User: What is the target, and where does the 70-residue minibinder sit on it?

Target sequence: MEIMKERDFYDVFELVEKADKNYVYGSGAVQKNAAKDLKRSMIFGNKLIYVIEGREETNIILDALSSKDIFFLLSLSGNNLFMNEFAQKLKEKDVKIISITQVGNNELASISDISLQFYTHPISVGENKTKLYSTTQFFLINQILLLKYLEYR

Starting binder: MERRANRIYIIIILYDGGKIFFAIYRGDPDGRLRVTEVVEVRDESVEVVEDPPEEFLEEVEEAFEAVEEL

In silico complex, binder last:
Amino acid sequence: MEIMKERDFYDVFELVEKADKNYVYGSGAVQKNAAKDLKRSMIFGNKLIYVIEGREETNIILDALSSKDIFFLLSLSGNNLFMNEFAQKLKEKDVKIISITQVGNNELASISDISLQFYTHPISVGENKTKLYSTTQFFLINQILLLKYLEYR
Amino acid sequence: MERRANRIYIIIILYDGGKIFFAIYRGDPDGRLRVTEVVEVRDESVEVVEDPPEEFLEEVEEAFEAVEEL
């Protein structure tokens, strides 16, 4: 069987493999923790991702970025003003952008080269049927990305 | 600003019976999304679910329709 199967996320992984440097930035507290988790997870795939922690660092790193680099941008809504201004500056430098947001028609997705969007079905727990939405959606995405990356390489 | 023909993935994450499933849609902004695969996360791997139960597919479809209304 001739397989040139274009598997899901292989375009993501081609960008990751070709990039000179991989970066990640999260817009809020959960997203910043998920950015650190993505770095930690990808070490198991022998891939280093540089975490950019704060807004001031985004301005500093812009001078060092080039079209050989890629940025993962984690934003729940995809409509955070600072994040989207940063994404526009990345685009002006031809830095490839992979965004992770909740599902929806959002500005960050429209700027990105690849948009990963998640929806989590609520789960019921306990006898009272309390509905919980996963607060770990970004971390679950990180896990699927790692497992798929290990299949890809 | 013009919309781009970029790759979009929609990942529906379901937790059922102590197992984690991902239903992955792949498409571009101008095209229809199609389910490309459903995977089950196991200990150290992902496995494609060839014949997902119809109830699971209905939940995936309902989730996708709710998202499209946003």

Reply: The target is a SIS domain-containing protein from Clostridium. The binder's first strand pairs with the target backbone from D113 to H121, and its sheet covers target F9, L140, I141 and I144, beside the acidic D8 and D11. All structures and binding outcomes here are computed predictions, with no experimental measurement behind them.

User: Take the best design so far as the baseline, with residues belonging to the binder unless marked as the target's. What do I11→K and E37→D do?

Reply: First-strand I11 rests against target F9 and I141, while third-strand E37 forms a salt bridge with target K148. Predicted affinity decreases, and the variant cannot be placed reliably. Burying a charge among hydrophobic residues is a plausible cause.

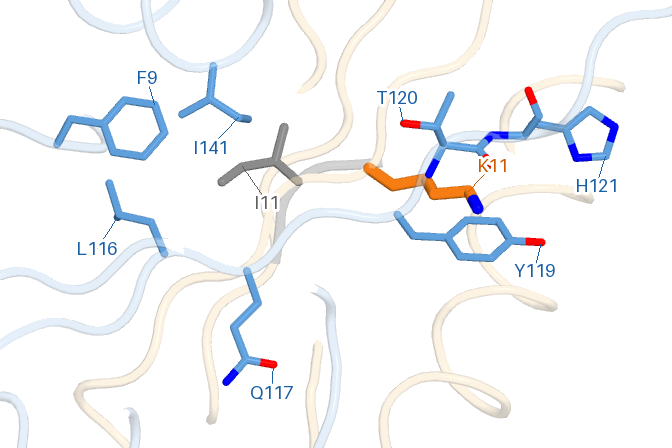
I11→K is overlaid on the earlier pose near target F9 and I141, with the old side chain gray, the new one orange and target residues blue. Dashes in these pictures mark polar contacts in a single prediction; a bond that most other predictions lack is treated as absent in the text.

User: What about I8→T, V35→L and L70→Q?

Reply: First-strand I8 grazes target S115 and Q117; third-strand V35 and terminal L70 have no lasting contacts. This is a far better predicted binder and becomes the baseline. Q70 reaches target V103, I10 meets target Q117, and A66 meets target Y119. The added packing may help, though no single change can take the credit.

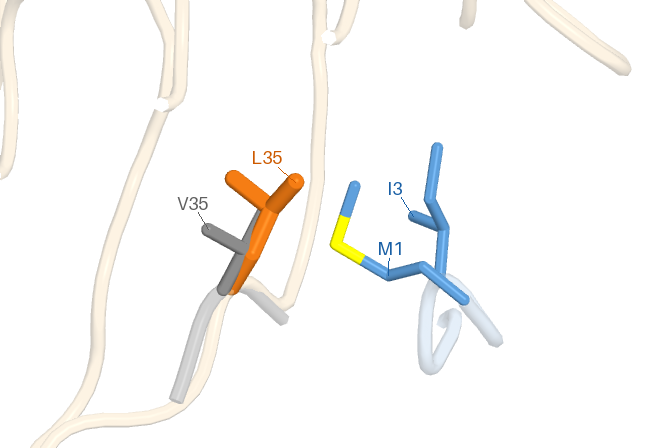
V35→L is shown with target M1 and I3.

User: And E44→D, E59→L and A66→E?

Reply: Loop residue E44 brushes target L147, while E59 and A66 in the helix lie against target H121 and Y119. Predicted affinity decreases. E66 hydrogen-bonds to target Y119, but the binder shifts and R7 loses its bonds to target D11 and D113, which may outweigh that gain.

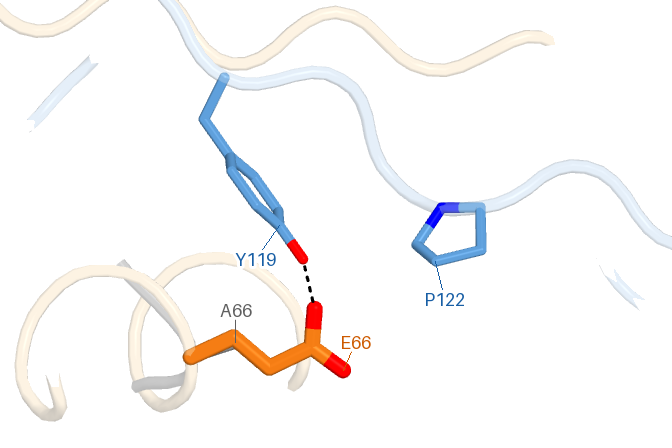
A66→E is shown with target Y119 and P122.

User: How do E2→P, Y15→V and V39→L fare?

Reply: Loop residue E2 has no regular partner, first-strand Y15 contacts target T120 and I123, and third-strand V39 skims target I144. Predicted affinity increases, so all three are kept. V15 only grazes target I123, and R26 regains a hydrogen bond to the backbone of target E6. The contacts do not clearly explain the improvement.

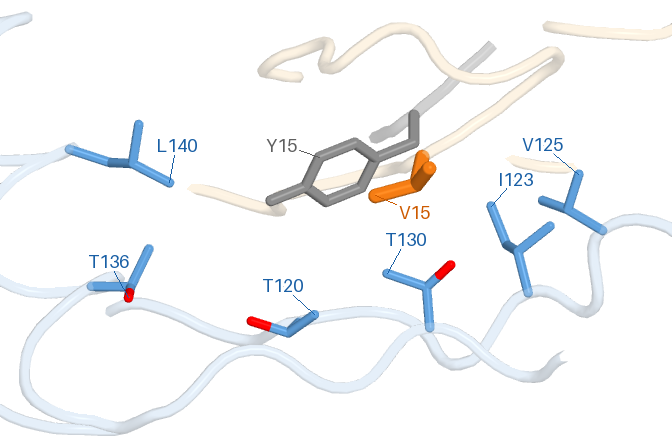
Y15→V is shown with target T120 and I123.

User: What happens with Y9→M and I11→M?

Reply: First-strand Y9 nestles among target D8, F9, I114 and L116, hydrogen-bonding to target D11 and the F9 backbone. I11 touches target F9 and I141. The variant is a far poorer predicted binder. The pose moves, putting M9 by target V103 and Q117, and M11 by target Y119 and H121. The original pair probably helps hold the strand in register.

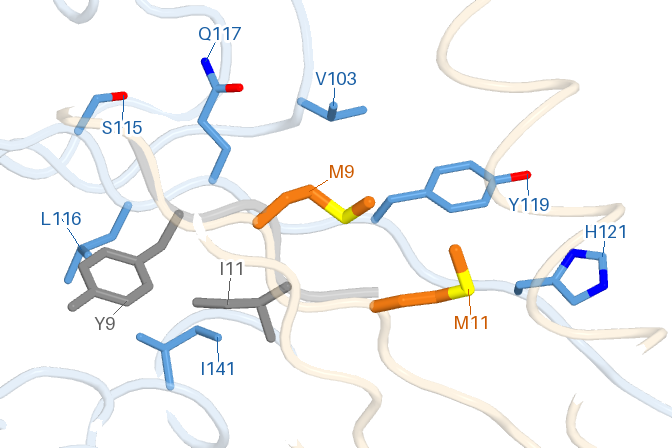
Y9→M and I11→M are shown with target V103, Q117, Y119 and H121.

User: And Y9→Q, I12→Y and R26→N?

Reply: Y9 bonds to target F9 and D11, I12 brushes target Y119, and second-strand R26 forms a salt bridge with target D8. Predicted affinity decreases sharply, and no dependable pose emerges. Losing both the ring and the positive charge beside the acidic patch may be responsible.

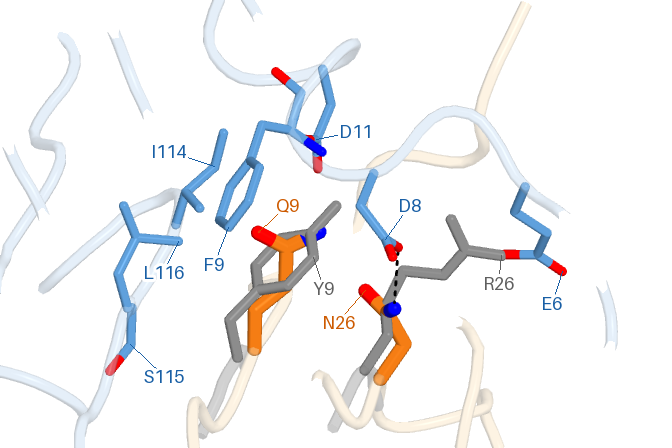
Y9→Q and R26→N are shown with target D8, F9 and D11.

User: What about Y9→F, F22→I and S45→L?

Reply: Y9 makes those same hydrogen bonds, second-strand F22 covers target L140 and I144, and loop residue S45 grazes target L147. This is a much poorer predicted binder. Phenylalanine keeps the strand pairing but loses the side-chain hydrogen bonds, I22 loses target L140, and R26 loses its bridge to target D8. The tyrosine hydroxyl likely matters, though it is not tested alone.

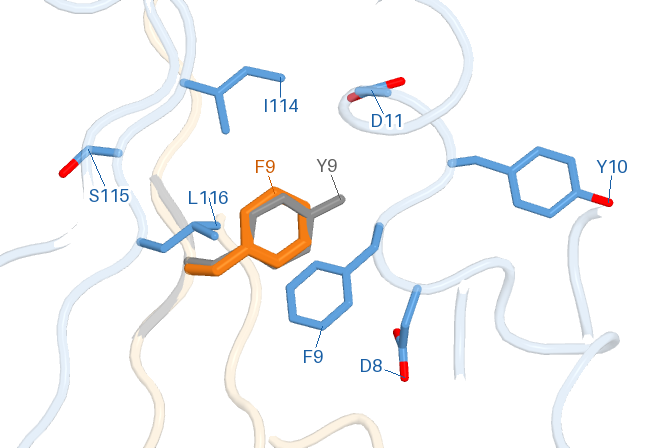
Y9→F is shown with target F9, D11, I114 and L116.

User: And Y9→H with E37→W?

Reply: Y9 spans target F9, D11 and I114; E37 pairs with target K148, close to the like-charged D8. Predicted affinity decreases steeply. H9 still bonds to target D11 but loses target I114 and the bond to the F9 backbone. W37 leans on target D8, without the salt bridge. Keeping the D11 bond alone seems insufficient.

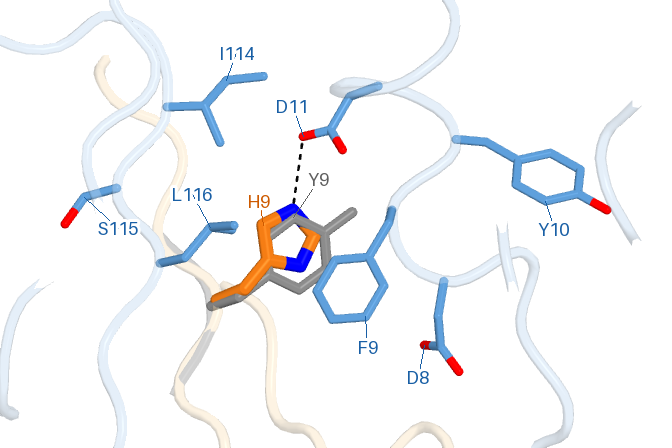
Y9→H is shown with target F9, D11 and L116.

User: What do V46→W and Q70→V do?

Reply: Fourth-strand V46 touches target L147, and Q70 touches target V103. The result is a poorer predicted binder. W46 also reaches target I144, but V70 only skims target V103, and I10 loses its packing against target Q117. The extra bulk apparently does not offset those losses.

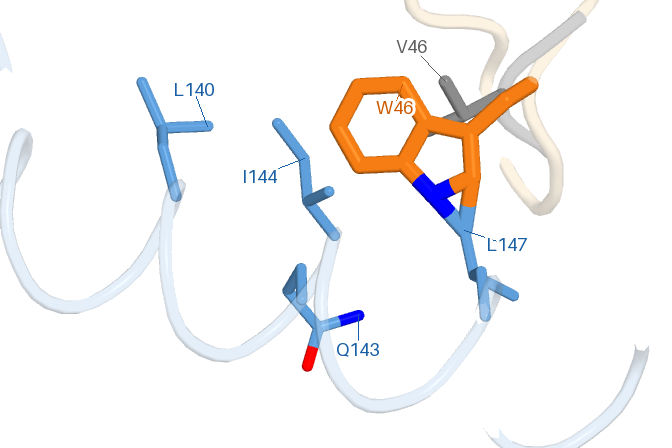
V46→W is shown with target I144 and L147.

User: How about R3→H and V67→W?

Reply: Loop residue R3 lies against target K91, and helix residue V67 against target V103 and Y119. Predicted affinity decreases. W67 keeps both partners, while H3 and Q70 lose theirs. The large ring may crowd Q70 away from target V103.

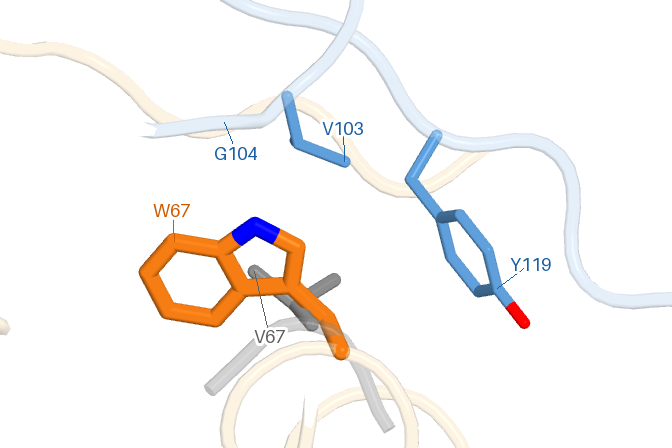
V67→W is shown with target V103 and Y119.

User: And L14→Q with E59→P?

Reply: First-strand L14 sits against target H121, which E59 lightly touches. This variant is a poorer predicted binder. Q14 keeps that contact, but P59 and A63 do not, and Q70 leaves target V103. Proline may disturb the helix that positions them.

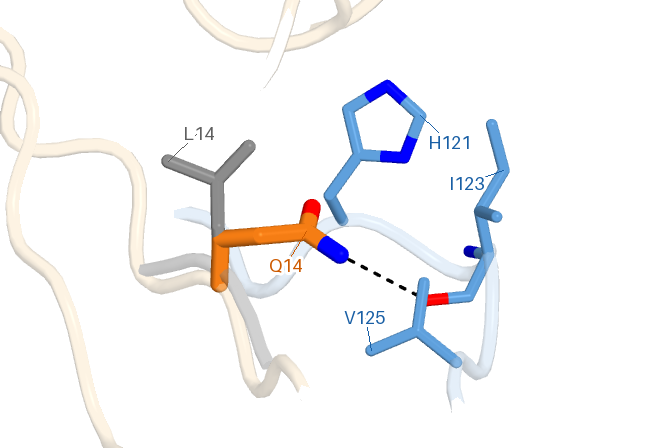
L14→Q is shown with target H121 and I123.

User: What comes of R3→Y, I11→T and T36→K?

Reply: R3 contacts target K91, I11 contacts target F9 and I141, and third-strand T36 hydrogen-bonds to target D8. Predicted affinity decreases greatly. Y3 has no steady partner, T11 stays paired but loses target F9, and neither K36 nor R26 keeps its bond to target D8. As with lysine earlier, a polar residue seems ill suited to position 11.

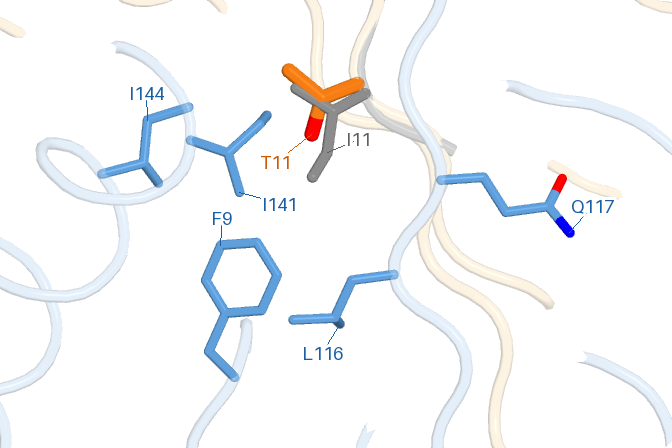
I11→T is shown with target F9 and I141.

User: What if R3→Y comes with I10→T and I24→G?

Reply: R3 touches target K91, first-strand I10 touches target Q117, and second-strand I24 covers target D8 and F9. Together they give a far poorer predicted binder. Y3 again finds no partner, T10 and G24 make only glancing contacts, and R26 switches its bridge from target D8 to E6. Glycine probably uncovers target F9 and may loosen the sheet.

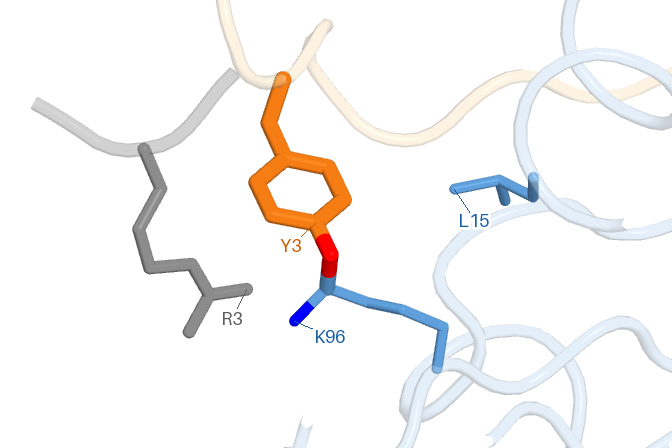
R3→Y is shown near target L15 and K96, with the old binder overlaid on the new pose.

User: And F22→M with V41→K?

Reply: F22 covers target L140 and I144, while third-strand V41 has no consistent contact. Predicted affinity increases, making this the baseline. M22 keeps both partners, and K41 lies along target L140 and Q143, hydrogen-bonding to the latter. Lysine's long stem and polar tip seem to suit this edge of the hydrophobic patch.

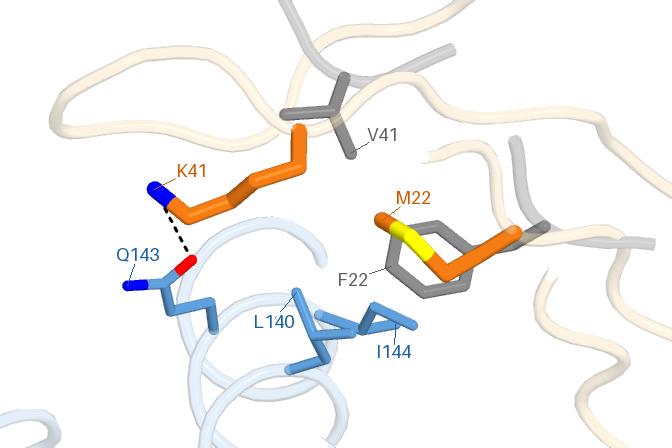
F22→M and V41→K are shown with target L140, Q143 and I144.

User: What about R4→K and T36→N?

Reply: Loop residue R4 brushes target D113; T36 touches target E6 and bonds to target D8. The variant is a poorer predicted binder. N36 keeps that bond, but its contact with target E6 disappears, as does R34's salt bridge there, and K4 has no steady partner. These small losses may add up.

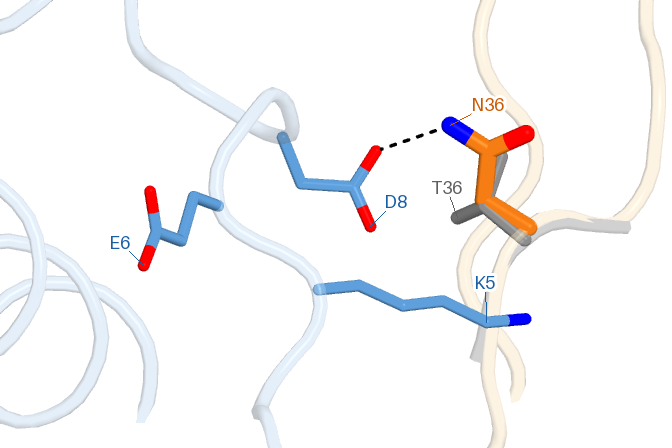
T36→N is shown with target E6 and D8.

User: How do R7→H and Y9→W fare?

Reply: First-strand R7 bonds to the backbone of target D113 and S115, and Y9 sits between target F9, D11 and L116. There is a large decrease in predicted affinity. The binder shifts and both positions lose their backbone pairing, with H7 against target S115 and W9 by target V103 and Q117. Tryptophan may be too large for the tyrosine's site.

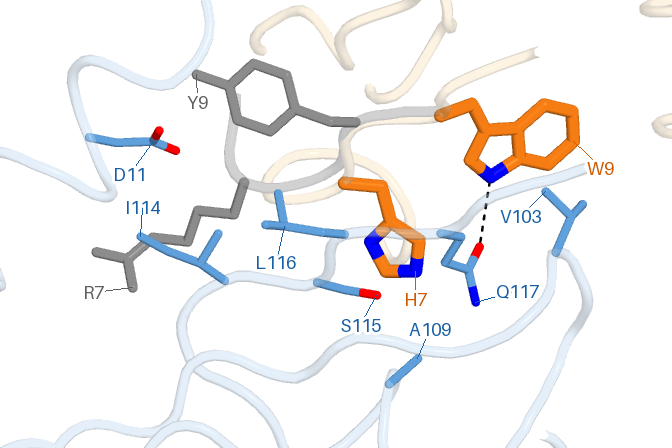
Y9→W and R7→H are shown with target D11, V103, S115 and Q117.

User: And I10→V with Y25→F?

Reply: In this baseline I10 only grazes target V103 and Q117, and second-strand Y25 has no stable contact. The variant is a better predicted binder, and both changes carry forward. V10 settles against target V103, F25 meets target M1, and I11 reaches target I144. Closer hydrophobic packing is a likely reason.

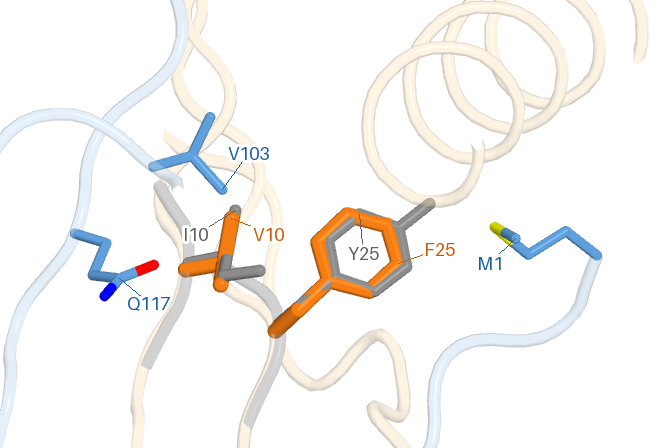
I10→V and Y25→F are shown with target M1, V103 and Q117.

User: What do R7→V and T36→L do?

Reply: R7 forms a salt bridge with target D11, and T36 hydrogen-bonds to target D8. Predicted affinity decreases sharply. V7 keeps the backbone pairing and L36 still touches target D8, but both polar links vanish. Nonpolar side chains probably suit this acidic patch poorly, even though R26 now bridges to target D11.

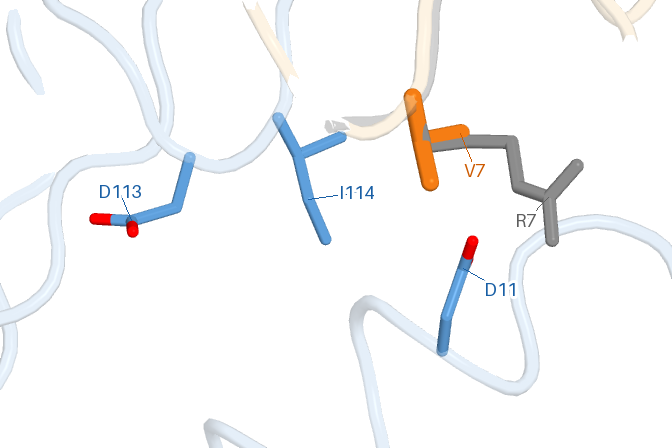
R7→V is shown with target D11, D113 and I114.

User: Which design is best overall?

Reply: The one carrying E2→P, I8→T, I10→V, Y15→V, F22→M, Y25→F, V35→L, V39→L, V41→K and L70→Q. It is a far better predicted binder than the start, with a confidently modelled interface.

Its sequence: MPRRANRTYVIIILVDGGKIFMAIFRGDPDGRLRLTEVLEKRDESVEVVEDPPEEFLEEVEEAFEAVEEQ

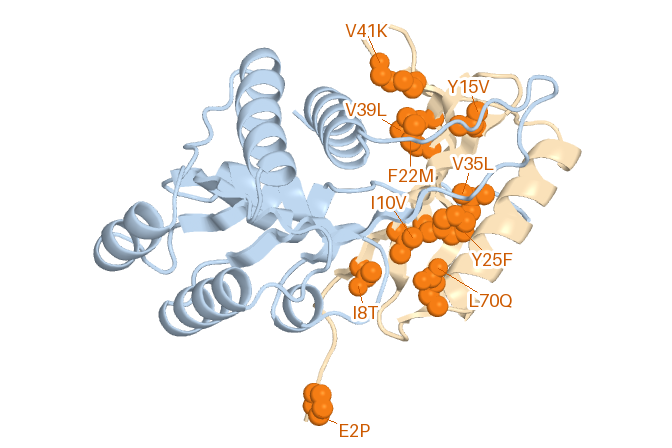
The final complex shows the target in pale blue and the binder in pale orange, with side chains that differ from the start as orange spheres.

User: What does this target want from a binder?

Reply: The predictions favor a strand paired with target D113 to H121 through binder positions 7, 9, 11 and 13. Since changes come in groups, individual preferences are inferences. Position 9 appears to need tyrosine, whose ring packs while its hydroxyl reaches target D11 and the F9 backbone. Hydrophobic residues at 11, 13, 22 and 24 cover target F9, L140, I141 and I144.

Around that core, the predictions favor polar partners: R7 for target D11, R26 and T36 for target E6 and D8, E37 for target K148, and K41 for target Q143. Compact residues at 10, 66 and 67 suit target V103 and Y119, while F25 and L35 cover the target's N-terminus.

They disfavor replacing Y9, making position 11 polar, removing the side chain at 24, stripping the acidic patch of its partners, putting proline in the helix, and placing tryptophan at 46 or 67.